A glutamine partway along a helix of UPF0342 protein SP_1372 lay at the heart of this binding site, where the starting nanobody met it with a serine, a tyrosine and a tryptophan. Structures and binding outcomes alike came from computation, and none was measured in an experiment.

Target sequence: MSNIYDSANELSRGLRGLPEYKAVKAAKDAIAADAEASKIFTDYLAFQEEIQKLAQTGQMPDASFQAKMEGFGKQIQGNSLLSEFFTKQQQLAIYLSDIEKIVFEPVSELLK

Starting nanobody: QVQLVESGGGMVQPGGSLRLSCAASGHESTDDWGSWVRRAPGKGPEWVSSIFPFIASGLYADSVKGRFTISRDNAKNTLYLQMNSLKPEDTALYYCAKPTMSDVFGYRDWGQGTQVTVSS

Predicted structure:
């Protein structure tokens, strides 16, 4: 590794090679091939953006927002392609959490 | 900043049951998210189950589906994992964690874990 950016690129290549990453990619490709799953997934991604905006502003979700959350939950649970995607994403998320701790440990040490 | 404390582990015979608890302290109660992850000796980490506000019945790994039930008591800010029909393969250190929905970086807060040992 000649510099920190080369190391980051090597990590990125390693992530693409993980079986867990490939499983998420395969599940996403299966969603893309199915019209119903694709529509729900697209709507979910738009809603996820709304969640992020709400979190950034510090606003609390209201009853209408909570009902929308429950609605997406039912759609995801009722569609096997979407359920598979979220299951595989959770398995990948463990690796990403472990990698994040390793990468940011030096910064965490400074904040102690 | 949140602290998570797991409890309820122990030794049990195959076929037995345990209920794990994860109490959060110092936590803002702005979401109902929670996950269980287990780490067994000689194995990599394994996601077990997650509960989300929008996936009300939770999600489960294939290895525990039908045997484990995740639940949450928001009034107590506590996450539970009911483990039934336990097998020796379920032996592990069980952690609770908070998932994130904003990106693929999955978990920010972890407890110290509670040991579950299933043996004759």
């Amino acid at each position: 590794m000649s510099n920190i950016y080369d190391s980051a690129n090597e990590l990125s290549r390693g992530l693409r090679g993980l079986p867990e990453y490939k499983a998420v990619k395969a599940a996403k490709d299966a969603i893309a091939a199915d019209a119903e799953a694709s529509k729900i997934f697209t709507d979910y991604l738009a809603f996820q953006e709304e969640i992020q905006k709400l979190a950034q502003t510090g606003q609390m979700p209201d009853a209408s927002f909570q009902a929308k959350m429950e609605g997406f939950g039912k759609q995801i649970q009722g569609n096997s392609l979407l359920s598979e995607f979220f299951t595989k994403q959770q398995q990948l998320a463990i690796y990403l959490s472990d990698i994040e701790k390793i990468v940011f440990e030096p910064v965490s040490e400074l904040l102690k | 900043q949140v602290q998570l404390v797991e409890s309820g582990g122990g030794m049990v015979q195959p076929g037995g049951s345990l209920r794990l608890s994860c109490a959060a302290s110092g936590h803002e109660s702005t979401d109902d998210w929670g996950s269980w992850v287990r780490r067994a000796p000689g194995k990599g980490p394994e996601w077990v189950s997650s509960i989300f506000p929008f996936i009300a019945s939770g999600l489960y790994a294939d290895s525990v589906k039908g045997r484990f039930t995740i639940s949450r008591d928001n009034a107590k800010n506590t996450l539970y994992l009911q483990m039934n029909s336990l097998k020796p393969e379920d032996t592990a250190l069980y952690y609770c964690a908070k998932p994130t929905m904003s990106d693929v970086f999955g978990y920010r807060d972890w407890g110290q874990g509670t040991q579950v040992t299933v043996s004759s």

Numbering ran sequentially along each chain, without an antibody scheme. The glutamine was the target's Q90, hydrogen-bonded by binder S50 and Y107 and covered by binder W47. Further along that helix, framework residues V37 and P45 rested on target I94, and framework R39 formed a salt bridge with target D98. CDR2 lay against the target's Y44, M69, G73, I76 and Q77.

The first mutant, Y107T in CDR3, was about as likely to bind as the start, by the model. The tyrosine had hydrogen-bonded to target Q90, lain across A93, I94 and S97, and bonded to S97 through its backbone. Threonine touched target E100 instead, and the nanobody shifted its pose, so the tie probably reflected a different fit more than an equivalent side chain. The start remained the working design.

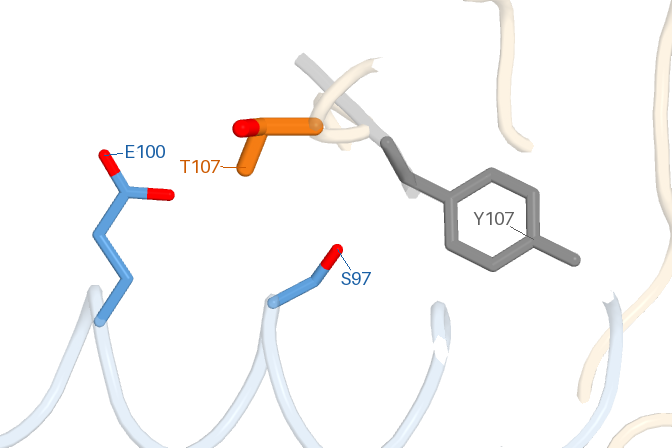
Y107T near target S97 and E100, with the old binder laid onto the new pose, the old side chain in gray, the new one in orange and target residues in blue. In every panel, a dashed line is a polar contact in that particular model; some don't hold up in repeat predictions, and the text doesn't count them.

D103P, also in CDR3, made predicted binding more likely and was carried forward. Neither aspartate nor proline had a steady contact with the target, and binder W47 lost its packing on target I94, so the contacts did not explain the gain. Proline may have stiffened the loop, or removing the charge may have helped.

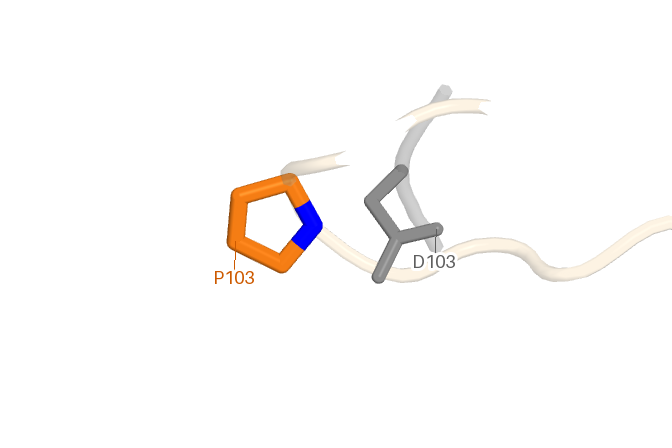
D103P, with no target residue close enough to be drawn.

With D31L in CDR1 and I55L in CDR2, the model rated the nanobody more likely to bind, and both substitutions joined the working design. The aspartate had made no lasting contact, whereas L31 settled among target L54, A55, P61 and M69, a nonpolar patch suited to leucine. Binder position 55 extended its reach from target G73 to K74 and Q77 as well. Elsewhere, binder W33 gained a hydrogen bond to target Y44 and binder F54 reached target P61. Filling the patch was a plausible cause, but neither substitution was tested alone.

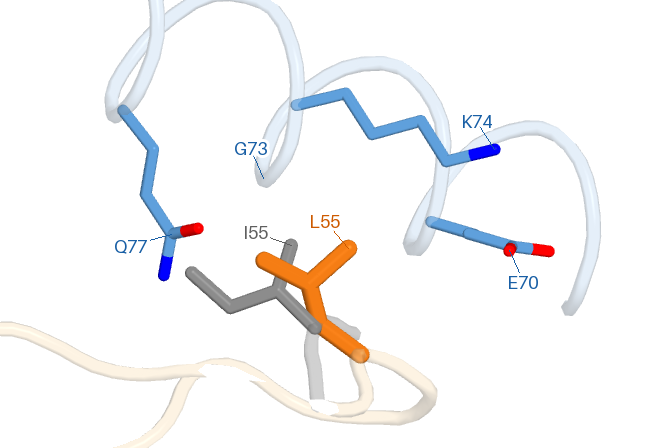
I55L beside target E70, G73, K74 and Q77.

L55T left the modelled likelihood of binding essentially unchanged and was not kept. The smaller, more polar threonine gave up the leucine's contacts with target G73, K74 and Q77 and leaned on E70. New packing by binder W33, S57 and L59 may have made up the difference.

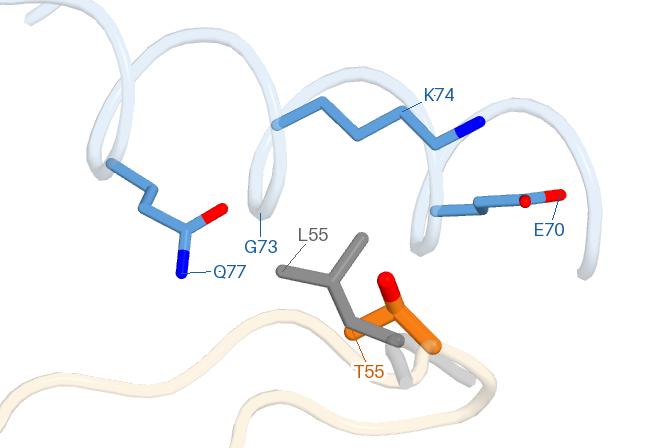
L55T with target E70, G73, K74 and Q77.

The CDR2 mutant F52H was far less likely to bind, by the model, and was set aside. Phenylalanine had nestled against target Y44, G73 and I76, while histidine lay against M69 instead. The backbone hydrogen bonds from binder P45 and W47 to target Q91 also disappeared. A glycine leaves room on a helix surface for a flat, nonpolar ring, and the smaller, polar imidazole presumably filled that space poorly.

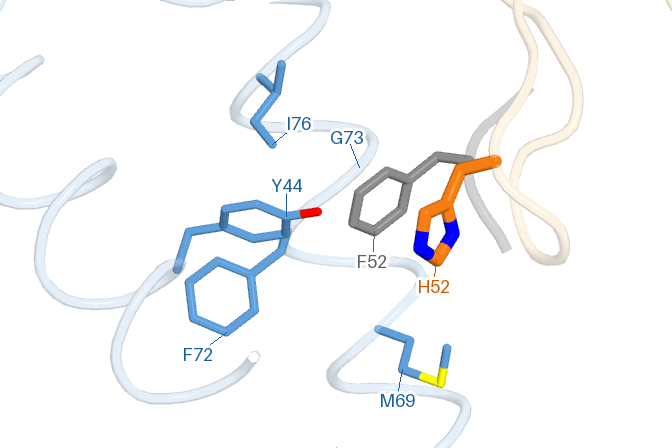
F52H among target Y44, M69, F72, G73 and I76.

For L59N, at the end of CDR2, binding was predicted to be neither more nor less likely, so leucine stayed. It had only grazed target Q77, S83, F86 and T87, and asparagine similarly brushed Q77 and T87. Such a loosely engaged position apparently tolerated a polar side chain, even with some contacts rearranged elsewhere.

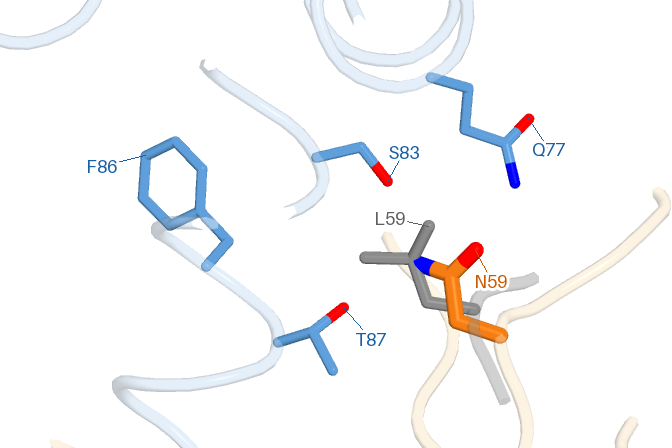
L59N near target Q77, S83, F86 and T87.

F54T in CDR2 lowered the computed likelihood of binding and was dropped. The ring had covered target P61, Q66 and M69, but threonine only skimmed Q66, M69 and E70, and binder W33 lost its hydrogen bond to target Y44. The short side chain probably could not span the gap between the target's loop proline and the adjoining helix.

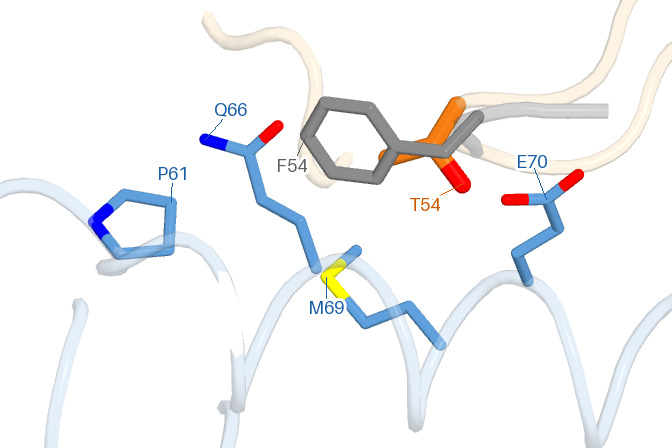
F54T beside target P61, Q66, M69 and E70.

A mutant combining S57V in CDR2 with S102D in CDR3 came out less likely to bind in the model, and neither substitution was retained. Binder S57 had hydrogen-bonded to target Q77 through side chain and backbone, whereas valine, having no hydroxyl, merely rested against it. Binder position 102 lost a faint contact with target Q52, and binder Y107 lost its backbone bond to target S97. Either substitution could have been responsible.

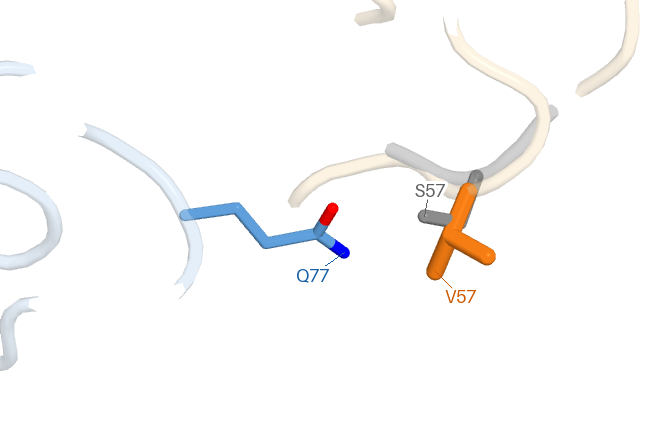
S57V next to target Q77.

The model saw little difference in the chance of binding with W33L in CDR1, and the working design kept its tryptophan. That residue had hydrogen-bonded to target Y44 and pressed on F86, while leucine hardly reached Q90. Those contacts seemed dispensable, or were perhaps offset as binder L59 and M101 closed on target Q77 and Y44, respectively.

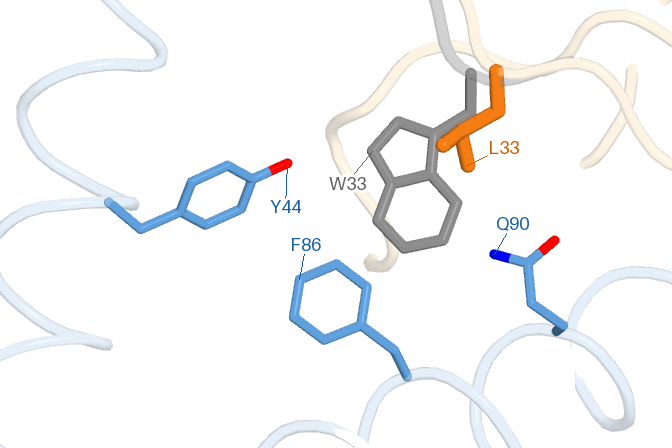
W33L with target Y44, F86 and Q90.

P103H in CDR3 was, by prediction, about as likely to bind as the working design, which stayed as it was. Proline had sat at the fringe of target Q48 and Q89, and histidine found no stable partner. Since a residue without proline's rigidity did about as well, the earlier gain here may have owed more to losing the aspartate.

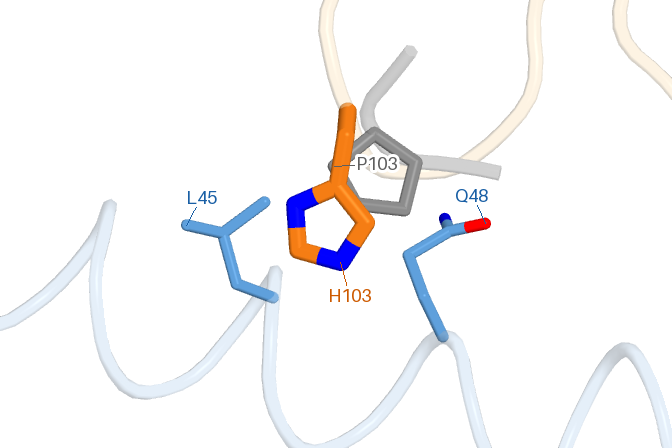
P103H near target L45 and Q48.

Pairing F54W with S57V in CDR2 made binding far less likely in the model, and the pair was discarded. Tryptophan kept the phenylalanine's contacts with target P61, Q66 and M69 and added M60, while valine again replaced hydrogen bonding to target Q77 with simple packing. A wider footprint thus did not ensure a better prediction, although the effects of the larger ring and the missing hydroxyl could not be separated.

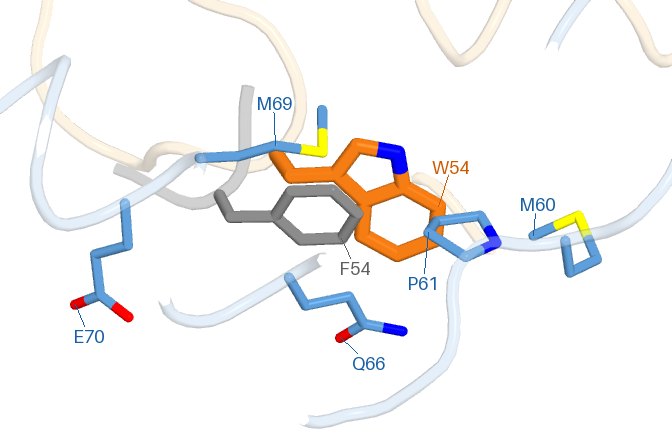
F54W beside target M60, P61, Q66, M69 and E70.

G58L in CDR2 together with Y107F in CDR3 gave a mutant predicted to be far less likely to bind, and it went no further. The model could not place it on the target with confidence, leaving no new contacts to interpret. Phenylalanine lacked the hydroxyl with which tyrosine could bond to target Q90, and leucine added bulk where glycine had lain close to target Q77. Either change, or both, might have unsettled the complex.

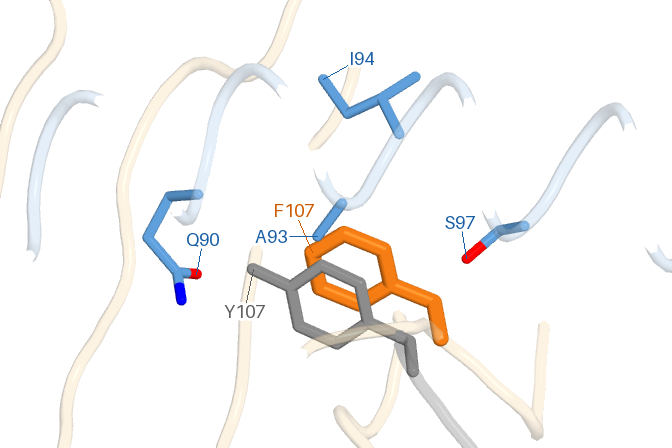
Y107F with target Q90, A93, I94 and S97.

On its own, Y107N left the nanobody far less likely to bind, by the model, so tyrosine was retained. The hydrogen bonds to target Q90 and S97 and the packing on A93 and I94 all vanished, leaving a glancing contact with E100. A short polar side chain seemed a poor cover for this nonpolar stretch of helix. Threonine had shed the same contacts without penalty, however, possibly because the starting design could settle into another pose.

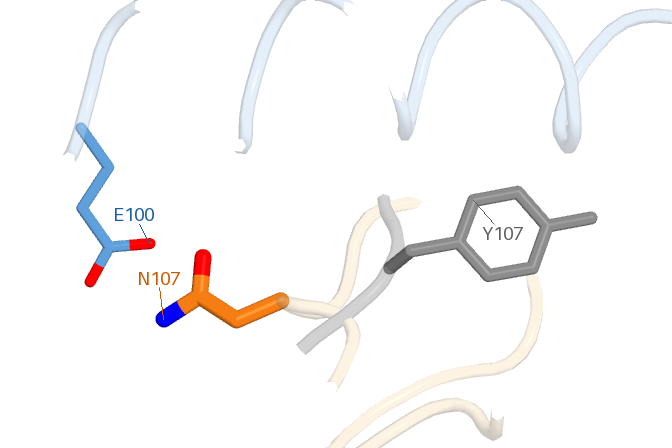
Y107N near target E100, with the old binder laid onto the new pose.

P99K in CDR3 raised the modelled likelihood of binding and became part of the working design. Proline had scarcely met target Q90, whereas lysine hydrogen-bonded to Q89 and lay along A93. Binder S35 also gained a hydrogen bond to target Q90, and binder S50 and W47 added packing on target Q90 and Q91, respectively. Lysine's long nonpolar stem and polar tip appeared to suit an alanine beside a glutamine, though freeing the backbone from proline may also have contributed.

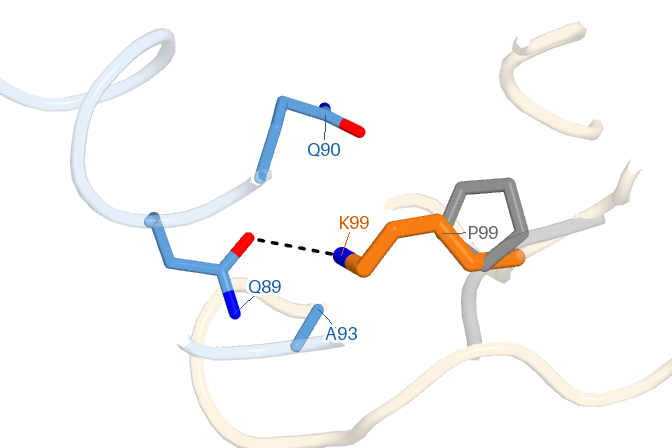
P99K beside target Q89, Q90 and A93.

Against this new working design, Y107L was judged by the model less likely to bind and was not adopted. Leucine preserved the contact with target A93 and the backbone bond to S97, but lost I94 and the hydrogen bonds to the side chain and backbone of Q90. Binder F52 also came away from target Y44, M69 and F72. Nonpolar bulk seemed to do only part of the tyrosine's job.

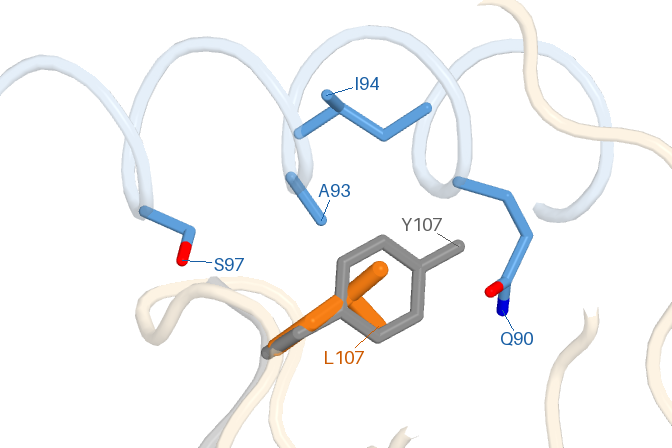
Y107L against target Q90, A93, I94 and S97.

Binding became far less likely, in the prediction, with G58Q in CDR2 and K99T in CDR3, and both were left behind. The new glutamine made a backbone hydrogen bond to target Q77, but threonine held neither of the lysine's partners, target Q89 and A93. Binder F52 lost target Y44 and F72, and binder L55 lost target G73. The shorter reach in CDR3 and a disturbed CDR2 were both plausible causes.

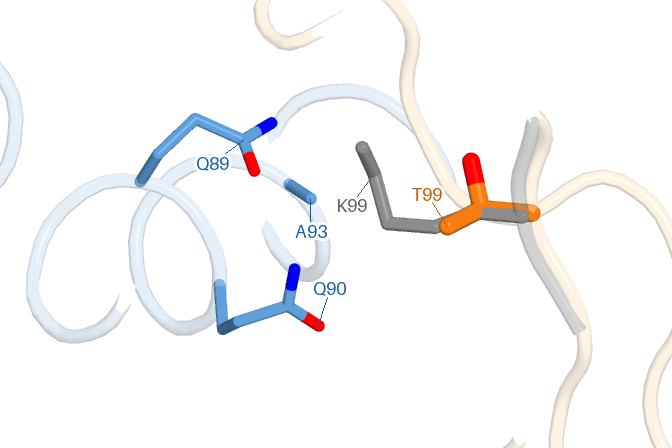
K99T near target Q89, Q90 and A93.

The mutant carrying S57D in CDR2 and Y107M in CDR3 was less likely to bind, by the model, and the working design stood. Aspartate only brushed target Q77, where serine had been hydrogen-bonded. Methionine lay over target Q90, A93 and I94 and made backbone bonds to A93 and S97, yet did not reproduce the tyrosine's hydrogen bonds to Q90. Each substitution removed a hydroxyl that faced a target glutamine, and the cost could not be assigned to either alone.

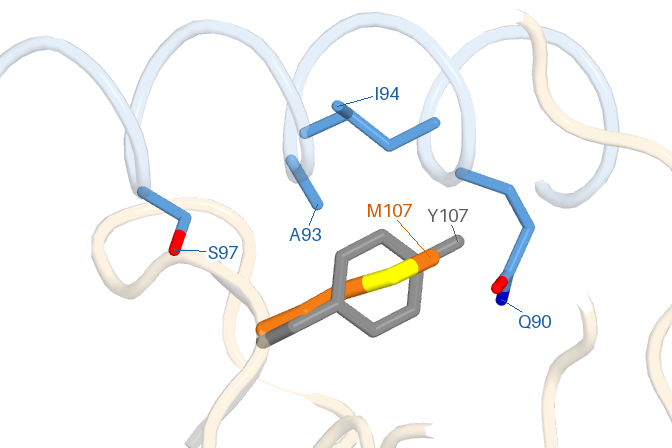
Y107M against target Q90, A93, I94 and S97.

The best design overall carried D31L, I55L, P99K and D103P. By the model it was far more likely to bind than the start, and its interface was predicted with confidence.

Final nanobody: QVQLVESGGGMVQPGGSLRLSCAASGHESTLDWGSWVRRAPGKGPEWVSSIFPFLASGLYADSVKGRFTISRDNAKNTLYLQMNSLKPEDTALYYCAKKTMSPVFGYRDWGQGTQVTVSS

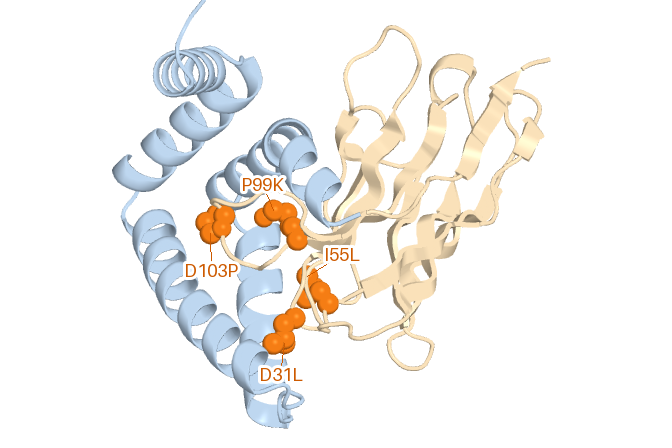
The whole final complex, with the target in pale blue, the binder in pale orange and the side chains that differ from the start as orange spheres.

The predictions favored a binder that covered the target's nonpolar patches and offered hydrogen bonds to the glutamines around them. On the patch surrounding target M69, that meant leucine at binder position 31 and phenylalanines at 52 and 54, with a serine at 57 to meet target Q77. Along the helix bearing target Q90, it meant tyrosine at binder position 107, supplying both a ring and a hydroxyl, and a long lysine at 99 to reach target Q89. Binder S35, S50 and the framework residues V37, R39, P45, W47 and W110 completed that face, though they were never varied. Binder positions 33, 55 and 59 tolerated the alternatives tried, and 103 did about as well with histidine as with proline.

The predictions argued against smaller, polar side chains at binder positions 52 and 54, aspartate at 103, and replacing Y107, for which only threonine in a shifted pose broke even. Every mutant that altered binder S57 or G58 also had lower predicted binding, but always alongside another substitution, so keeping that serine and glycine was a reasonable precaution on weaker evidence.